# Nanobody design review: a cupin domain-containing protein from Micrococcales

Target: MSSEVQIDNPEVRATRWTLAQGEETGQHRHEYDYVVVPLAVARMQVHHADGTKTTSELATGESYYKPAGAEHNVRNEDAEVLDFVEVEIVRPRPQA

Starting nanobody, numbered sequentially like the target: QVQLQESGGGLVQAGGSLRLSCAASGTIFSRNYVGWYRQAPGKERELVAGIQSGGGTDYADSVKSRFTISRDNAKNTVYLQMNSLKPEDTAVYYCAAEPQSYGGKEYWGQGTQVTVSS

Structure prediction before any mutation:
């Protein structure tokens, strides 16, 4: 597994994750709201903090927004490389 | 204000099928992640399936391949097709919409009962 911090400033942090078959992010909790941008067709096996397991399927470029607080481990059980960017919203603008 | 209403629950024999609907009033639903959750007596609420605005899906391993989530944004509705139902699928099923912005609000329906008899 590899991760590369692409952007890290007071407003946002972007990290690219690349997971070969059998690799995982490790258990972590998202401190900030974030966006995920899949760079390839993504099938993710997600092990949640409450012990449940889910499988997510996403198309290339199908971005989604998640609020802070998720705690999980993302694992790639498939032969295709799992490749995505996480963009954390470190300093959100006040709501209008 | 967003209001969510589940329908389609009921009594069904094991091996049977049901289709749940989650209809929303409001314009925000088409851009929300929508999840179906269930809670059996004495158990914690668990995610069953979820769908992103763009169509990406999540499924609990316990229902994968038996349940299919879909959305019809023109009807502001999310569906859960439940096939090959088992007694352990008996629960109250809730739909919920996640926030799509910082500080945004989570919305829940009142729930619909699904009972699977052997």
């Amino acid at each position: 597994m590899s991760s590369e911090v692409q952007i890290d400033n007071p407003e946002v942090r972007a990290t690219r994750w690349t997971l070969a078959q059998g690799e995982e992010t490790g258990q972590h909790r998202h401190e900030y709201d974030y966006v995920v941008v899949p760079l390839a067709v993504a099938r993710m096996q997600v092990h949640h903090a409450d012990g449940t397991k889910t499988t997510s399927e996403l198309a290339t470029g199908e971005s989604y927004y998640k609020p802070a607080g998720a705690e999980h481990n993302v694992r790639n059980e498939d032969a295709e490389v799992l490749d995505f960017v996480e963009v954390e919203i470190v300093r959100p603008r006040p709501q209008a | 204000q967003v209001q969510l209403q589940e329908s389609g629950g009921g009594l069904v024999q094991a091996g049977g099928s049901l289709r749940l609907s989650c209809a929303a009033s409001g314009t925000i639903f088409s851009r929300n992640y929508v999840g179906w959750y269930r809670q059996a007596p004495g158990k914690e609420r668990e995610l069953v399936a979820g769908i992103q605005s763009g169509g990406g899906t999540d499924y609990a391993d316990s229902v994968k391949s038996r349940f299919t989530i879909s959305r019809d944004n023109a009807k502001n509705t999310v569906y859960l097709q439940m096939n090959s139902l088992k007694p352990e699928d008996t629960a109250v099923y809730y739909c919920a919409a996640e926030p799509q912005s910082y500080g945004g609000k989570e919305y829940w329906g009142q729930g619909t009962q699904v009972t699977v008899s052997s």

All structures and effects on binding here were computational predictions, and none was measured.

## Candidate 1

Changing binder Asp58 to Glu in CDR2 and Glu98 to Tyr in CDR3 gave a far poorer predicted binder than the starting design, which remained the incumbent. Asp58 had hydrogen-bonded and packed against target Ser56, while Glu98 had formed a salt bridge with target Lys66. No reliable pose emerged, perhaps because one acid grew too long or the other lost its charge.

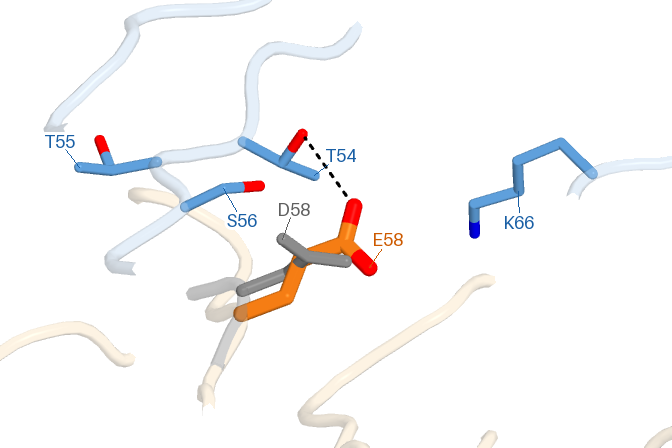
Asp58 to Glu near target Thr55 and Ser56, with the old side chain gray, the new one orange and target residues blue. Dashes in these pictures mark polar contacts in a single prediction; the text goes by what most predictions agree on, which may be fewer bonds.

## Candidate 2

With binder Asn32 to Asp in CDR1 and Gln52 to His in CDR2, predicted affinity was higher, and this candidate became the incumbent. Position 32 had no stable contact in either form. Gln52 had rested against target Tyr64, whereas His52 also reached target Leu58. Its flat ring plausibly suited that hydrophobic patch, though neither mutation was tested alone. Binder Asp58 stopped packing against target Ser56.

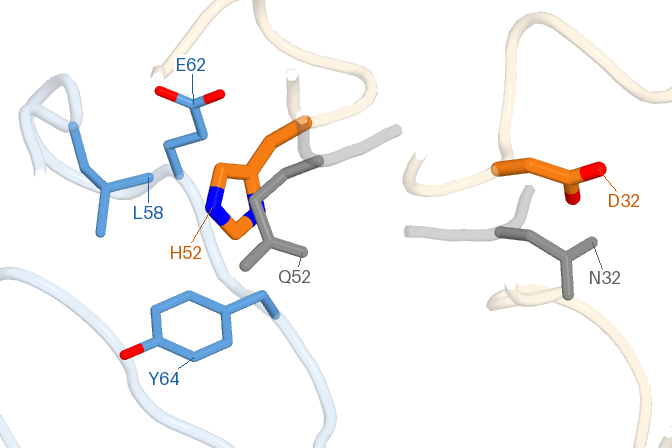
Gln52 to His and Asn32 to Asp, with target Leu58, Glu62 and Tyr64.

## Candidate 3

Binder Ser53 to Met and Thr57 to Ala, both in CDR2, made a poorer predicted binder than the incumbent. Neither residue at 53 engaged the target consistently, and Ala57 kept threonine's backbone hydrogen bond with target Glu57. The contacts left the decline unexplained, although threonine's beta-branched side chain may have supported the extended backbone needed to pair with a target strand.

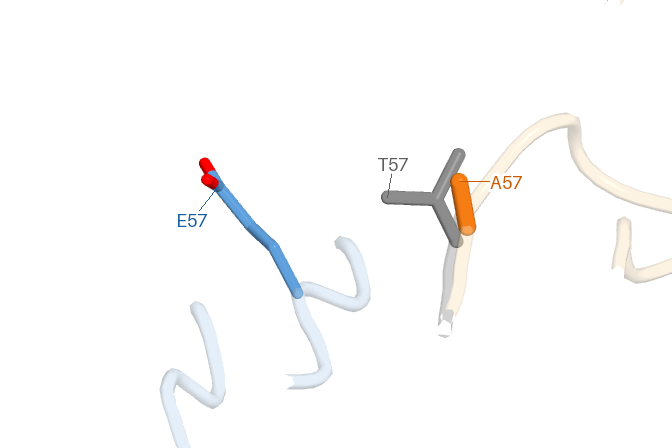
Thr57 to Ala beside target Glu57.

## Candidate 4

Predicted affinity fell far below the incumbent's with binder Tyr33 to Gln in CDR1 and Thr57 to Ser. Tyr33 had only grazed target Lys66, while Thr57 had paired with the backbone of target Glu57. The candidate could not be placed confidently. Serine kept the hydroxyl but lacked the branch, which might have mattered, as might the more polar residue at 33.

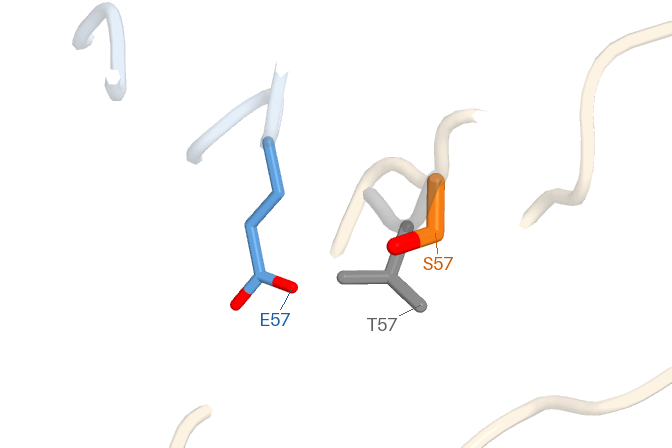
Thr57 to Ser next to target Glu57.

## Candidate 5

Two CDR1 mutations, Ile28 to Asp and Tyr33 to Leu, produced a better predicted binder and a new incumbent. Binder position 28 still had no persistent contact, and Leu33 brushed target Lys66 as tyrosine had. In the framework, binder Glu46 gained packing against target Thr52, while binder Lys64 lost its packing against target Thr55. These shifts offered no clear cause for the gain.

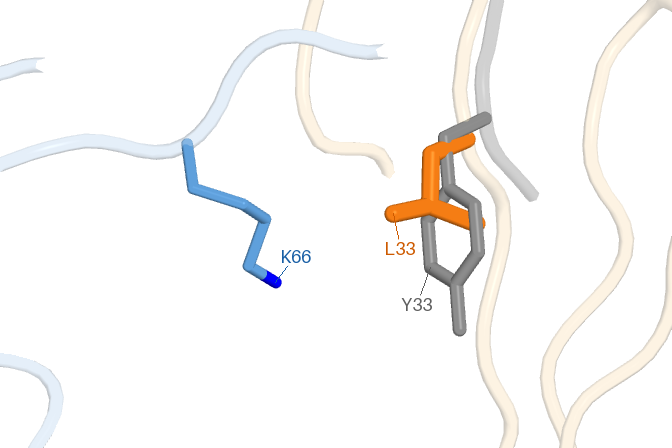
Tyr33 to Leu near target Lys66.

## Candidate 6

The candidate carrying binder Gly56 to Asp in CDR2 and Tyr102 to Phe in CDR3 had much lower predicted affinity than the incumbent. Gly56 had made a backbone hydrogen bond to target Glu62, and Tyr102 a hydrogen bond to target Gln95. No dependable pose remained. Aspartate may have crowded the site or repelled Glu62, while phenylalanine lacked tyrosine's hydroxyl.

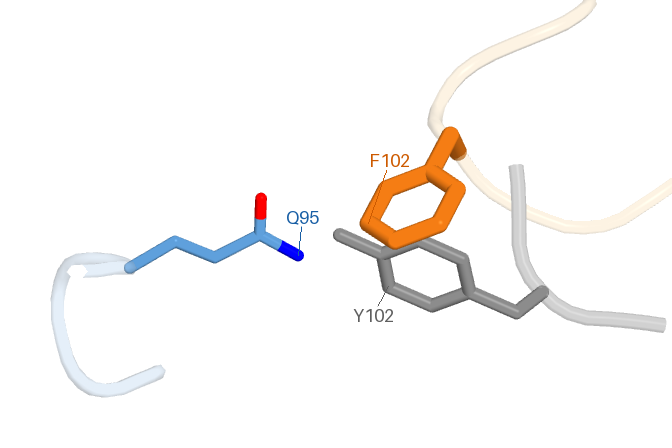
Tyr102 to Phe, laid onto the earlier design's pose, with target Gln95.

## Candidate 7

Binder Leu33 to Asn and Glu98 to Ala lowered predicted affinity relative to the incumbent. Asn33 traded a faint touch on target Lys66 for a hydrogen bond to the backbone of target Tyr65, but Ala98 gave up the Lys66 salt bridge. Binder Tyr102 gained contacts with target Asp33, Tyr65 and Pro92, while binder Glu46, His52 and Gly54 lost theirs with target Thr52, Leu58 and Glu62, respectively. The missing charge pair was a plausible contributor.

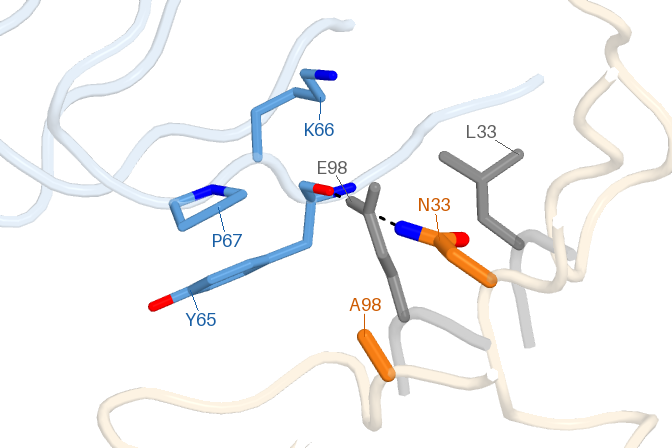
Glu98 to Ala and Leu33 to Asn, with target Tyr65, Lys66 and Pro67.

## Candidate 8

Mutating binder Gly56 to Ile and Asp58 to His yielded a far poorer predicted binder than the incumbent. Their hydrogen bonds to target Glu62 and Ser56, respectively, could no longer be assessed because the pose was uncertain. Isoleucine was uncharged, so bulk or backbone strain offered a more general explanation at 56 than repulsion. Losing the short acid at 58 could also have been responsible.

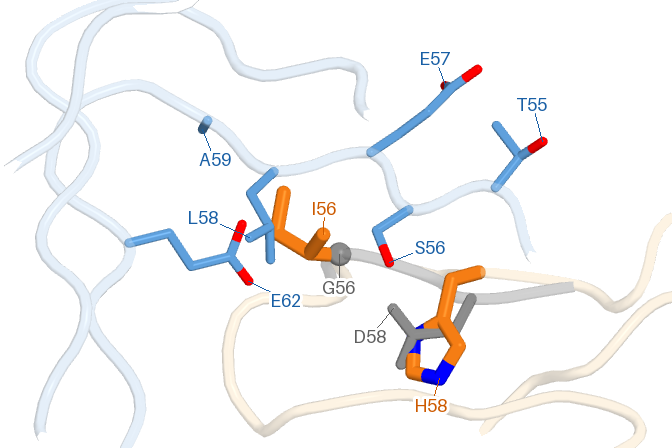
Gly56 to Ile and Asp58 to His, laid onto the earlier design's pose, with target Ser56, Leu58 and Glu62.

## Candidate 9

In the binder's CDR3, Pro99 to Arg and Gln100 to Val left predicted affinity far below the incumbent's. Pro99 had lightly touched target Tyr65, while Gln100 had packed against it and hydrogen-bonded to its backbone. No convincing complex was modelled. Valine had no side-chain hydrogen-bonding group, and removing proline may have loosened the loop.

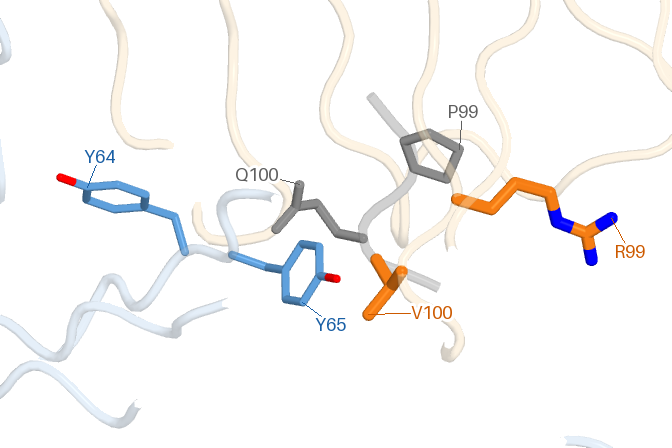
Gln100 to Val and Pro99 to Arg, with target Tyr64 and Tyr65.

## Candidate 10

Binder Leu33 to Met with Thr57 to Glu was a poorer predicted binder than the incumbent. Both positions kept their contacts, a graze of target Lys66 and a backbone bond with target Glu57, though two acids now lay close together. Binder Pro99 gained target Pro67, and binder Tyr102 gained target Asp33 and Tyr65. However, binder Gly54 lost its bond to target Glu62 and binder Gln100 its packing on Tyr65, losses that may have outweighed the gains.

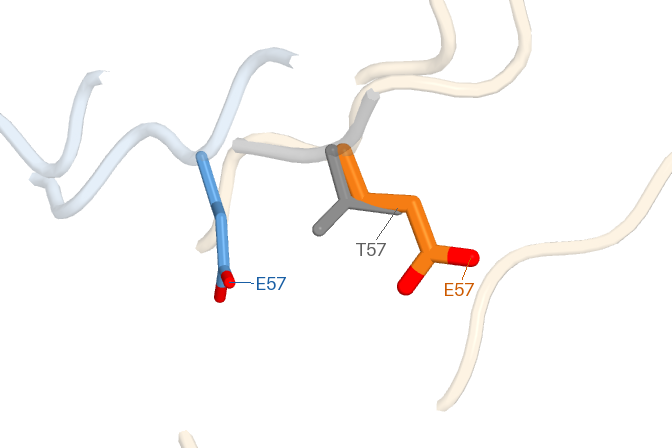
Thr57 to Glu beside target Glu57.

## Candidate 11

Combining binder Gly56 to Tyr with Tyr102 to Glu gave much lower predicted affinity than the incumbent's. The original residues had hydrogen-bonded to target Glu62 and Gln95, respectively, but this candidate had no trustworthy pose. Acidic, aliphatic and aromatic replacements at 56 had now fared alike, suggesting a need for glycine, although each came with another mutation.

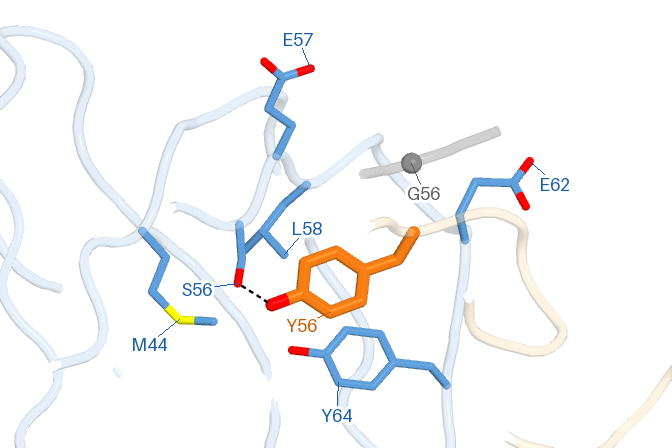
Gly56 to Tyr among target Leu58, Glu62 and Tyr64.

## Candidate 12

A far poorer predicted binder than the incumbent resulted from binder Thr57 to Ala and Tyr102 to Leu. Ala57 preserved the backbone bond with target Glu57, whereas Leu102 lost the hydrogen bond to target Gln95 and found no lasting substitute. Binder Glu46 also stopped packing against target Thr52. These modest changes did not fully account for so large a drop.

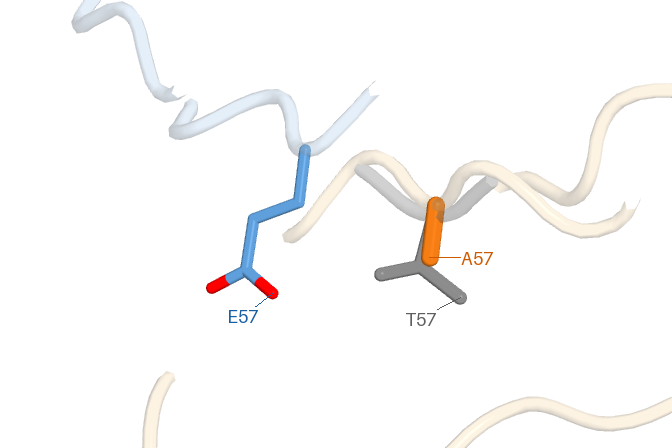
Thr57 to Ala opposite target Glu57.

## Candidate 13

Binder Gly54 to Arg and Tyr59 to His, both in CDR2, raised predicted affinity, and the candidate replaced the incumbent. Arg54 kept glycine's backbone hydrogen bond to target Glu62 and added packing against it. Its positive charge may have suited that acid, though no salt bridge was modelled. His59 retained the backbone pairing with target Thr55, and binder Glu46 lost contact with target Thr52. Either mutation could have driven the gain.

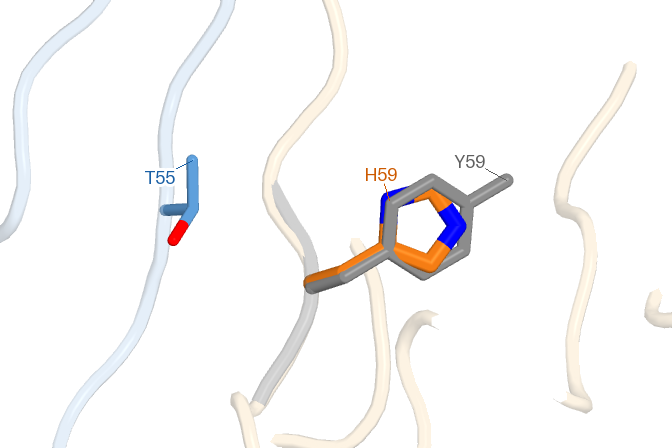
Tyr59 to His beside target Thr55.

## Candidate 14

With binder Gly55 to Phe and Asp58 to Asn in CDR2, predicted affinity was far lower than the incumbent's. Gly55 had bonded through its backbone to target Glu62, and Asp58 had hydrogen-bonded to target Ser56. The pose became unreliable. A large ring may not have fitted the glycine-rich turn, and asparagine kept aspartate's size but not its charge.

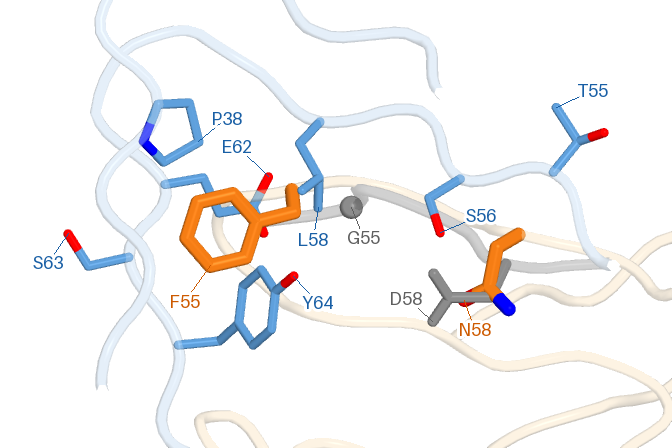
Gly55 to Phe and Asp58 to Asn, laid onto the earlier design's pose, with target Ser56, Glu62 and Tyr64.

## Candidate 15

Binder Thr57 to Tyr and Tyr102 to Asp made a poorer predicted binder than the incumbent. Tyr57 kept the backbone bond with target Glu57 and added packing and another hydrogen bond to it. Position 102 had no stable contact before or after, while binder Lys64 lost its hydrogen bond to target Thr55. The extra contacts at 57 evidently did not offset the costs.

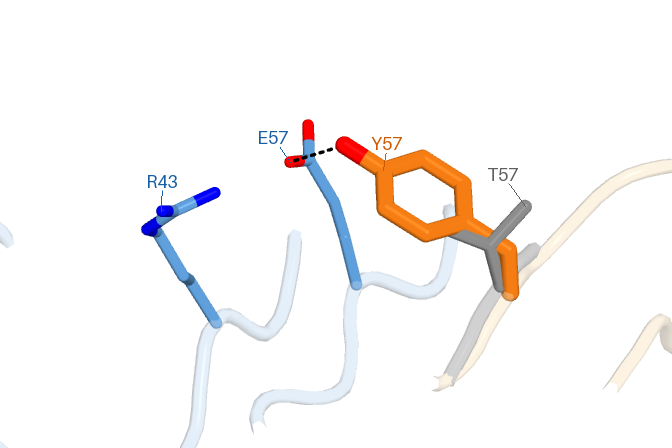
Thr57 to Tyr, with target Arg43 and Glu57.

## Candidate 16

Predicted affinity was lower than the incumbent's after binder Thr57 to Asp and His59 to Phe. The backbone bonds with target Glu57 and Thr55 both survived, so the contacts did not reveal a cause. Aspartate favors strands less than threonine does, and phenylalanine removed a polar group, either of which might have contributed.

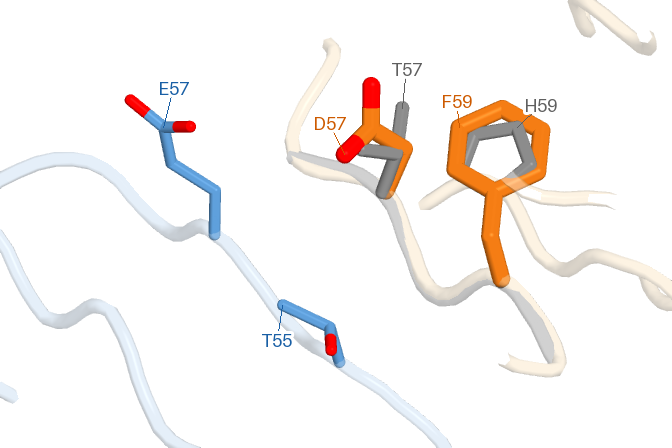
Thr57 to Asp and His59 to Phe, with target Thr55 and Glu57.

## Candidate 17

Changing binder Ser53 to Lys and Arg54 to Asn gave a poorer predicted binder than the incumbent. Lys53 just reached target Glu62, where serine had made no steady contact, and Asn54 kept arginine's backbone bond and packing there. If positive charge helped near Glu62, it was apparently less useful at 53 than at 54.

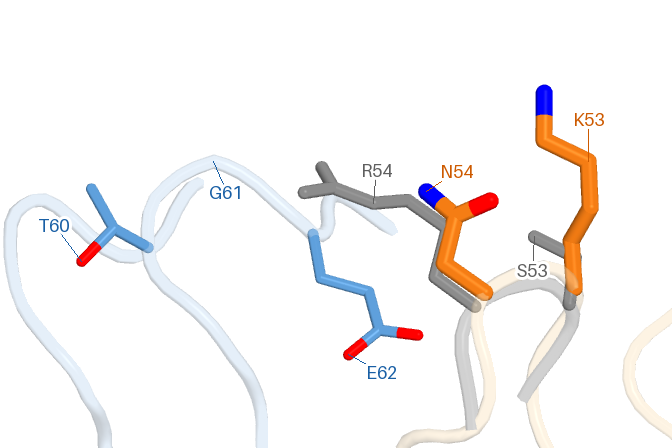
Arg54 to Asn and Ser53 to Lys, with target Thr60, Gly61 and Glu62.

## Candidate 18

Binder Arg54 to Asn together with Thr57 to Ala brought predicted affinity far below the incumbent's. The original residues had engaged target Glu62 and Glu57, respectively, and no confident placement was found without them. Each mutation had kept its backbone bond in other candidates, so their costs may have compounded.

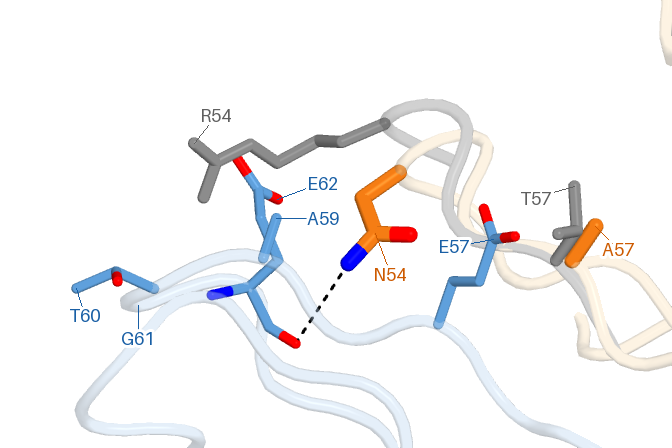
Thr57 to Ala and Arg54 to Asn, with target Glu57, Gly61 and Glu62.

## The final design

Candidate 13 was the best overall, a far better predicted binder than the starting design, with a confidently modelled interface. It carried Ile28 to Asp, Asn32 to Asp, Tyr33 to Leu, Gln52 to His, Gly54 to Arg and Tyr59 to His.

Final sequence: QVQLQESGGGLVQAGGSLRLSCAASGTDFSRDLVGWYRQAPGKERELVAGIHSRGGTDHADSVKSRFTISRDNAKNTVYLQMNSLKPEDTAVYYCAAEPQSYGGKEYWGQGTQVTVSS

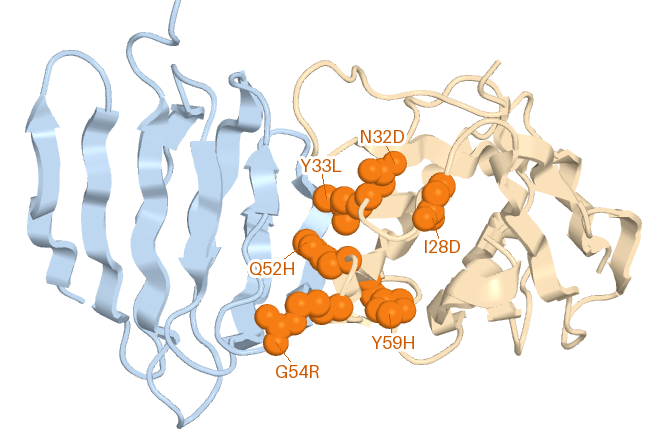
The final complex, with the target pale blue, the binder pale orange and side chains that differ from the start as orange spheres.

## What the target wanted

The predictions favored backbone pairing along a target strand, with binder Thr57, His59 and framework Asp61 meeting target Glu57, Thr55 and Lys53, respectively. Asp61 also hydrogen-bonded to target Gln45 and Thr55, and binder Lys64 to Thr55. Beside this strand, the backbone of binder residues 54 to 56 held target Glu62 in its loop.

The favored binder side chains were a compact ring at 52 against target Leu58 and Tyr64, arginine at 54, glycines at 55 and 56, beta-branched threonine at 57 and a short acid at 58 for target Ser56. CDR3 supplied an acid at 98 for target Lys66 and a glutamine amide at 100 for the backbone of target Tyr65.

The predictions argued against adding side chains at binder positions 55 and 56, or replacing Thr57, Asp58, Glu98 or Gln100. Every candidate that replaced binder Tyr102 also fared worse, although its contacts varied. Because all mutations came in pairs, these preferences remained inferences about individual positions.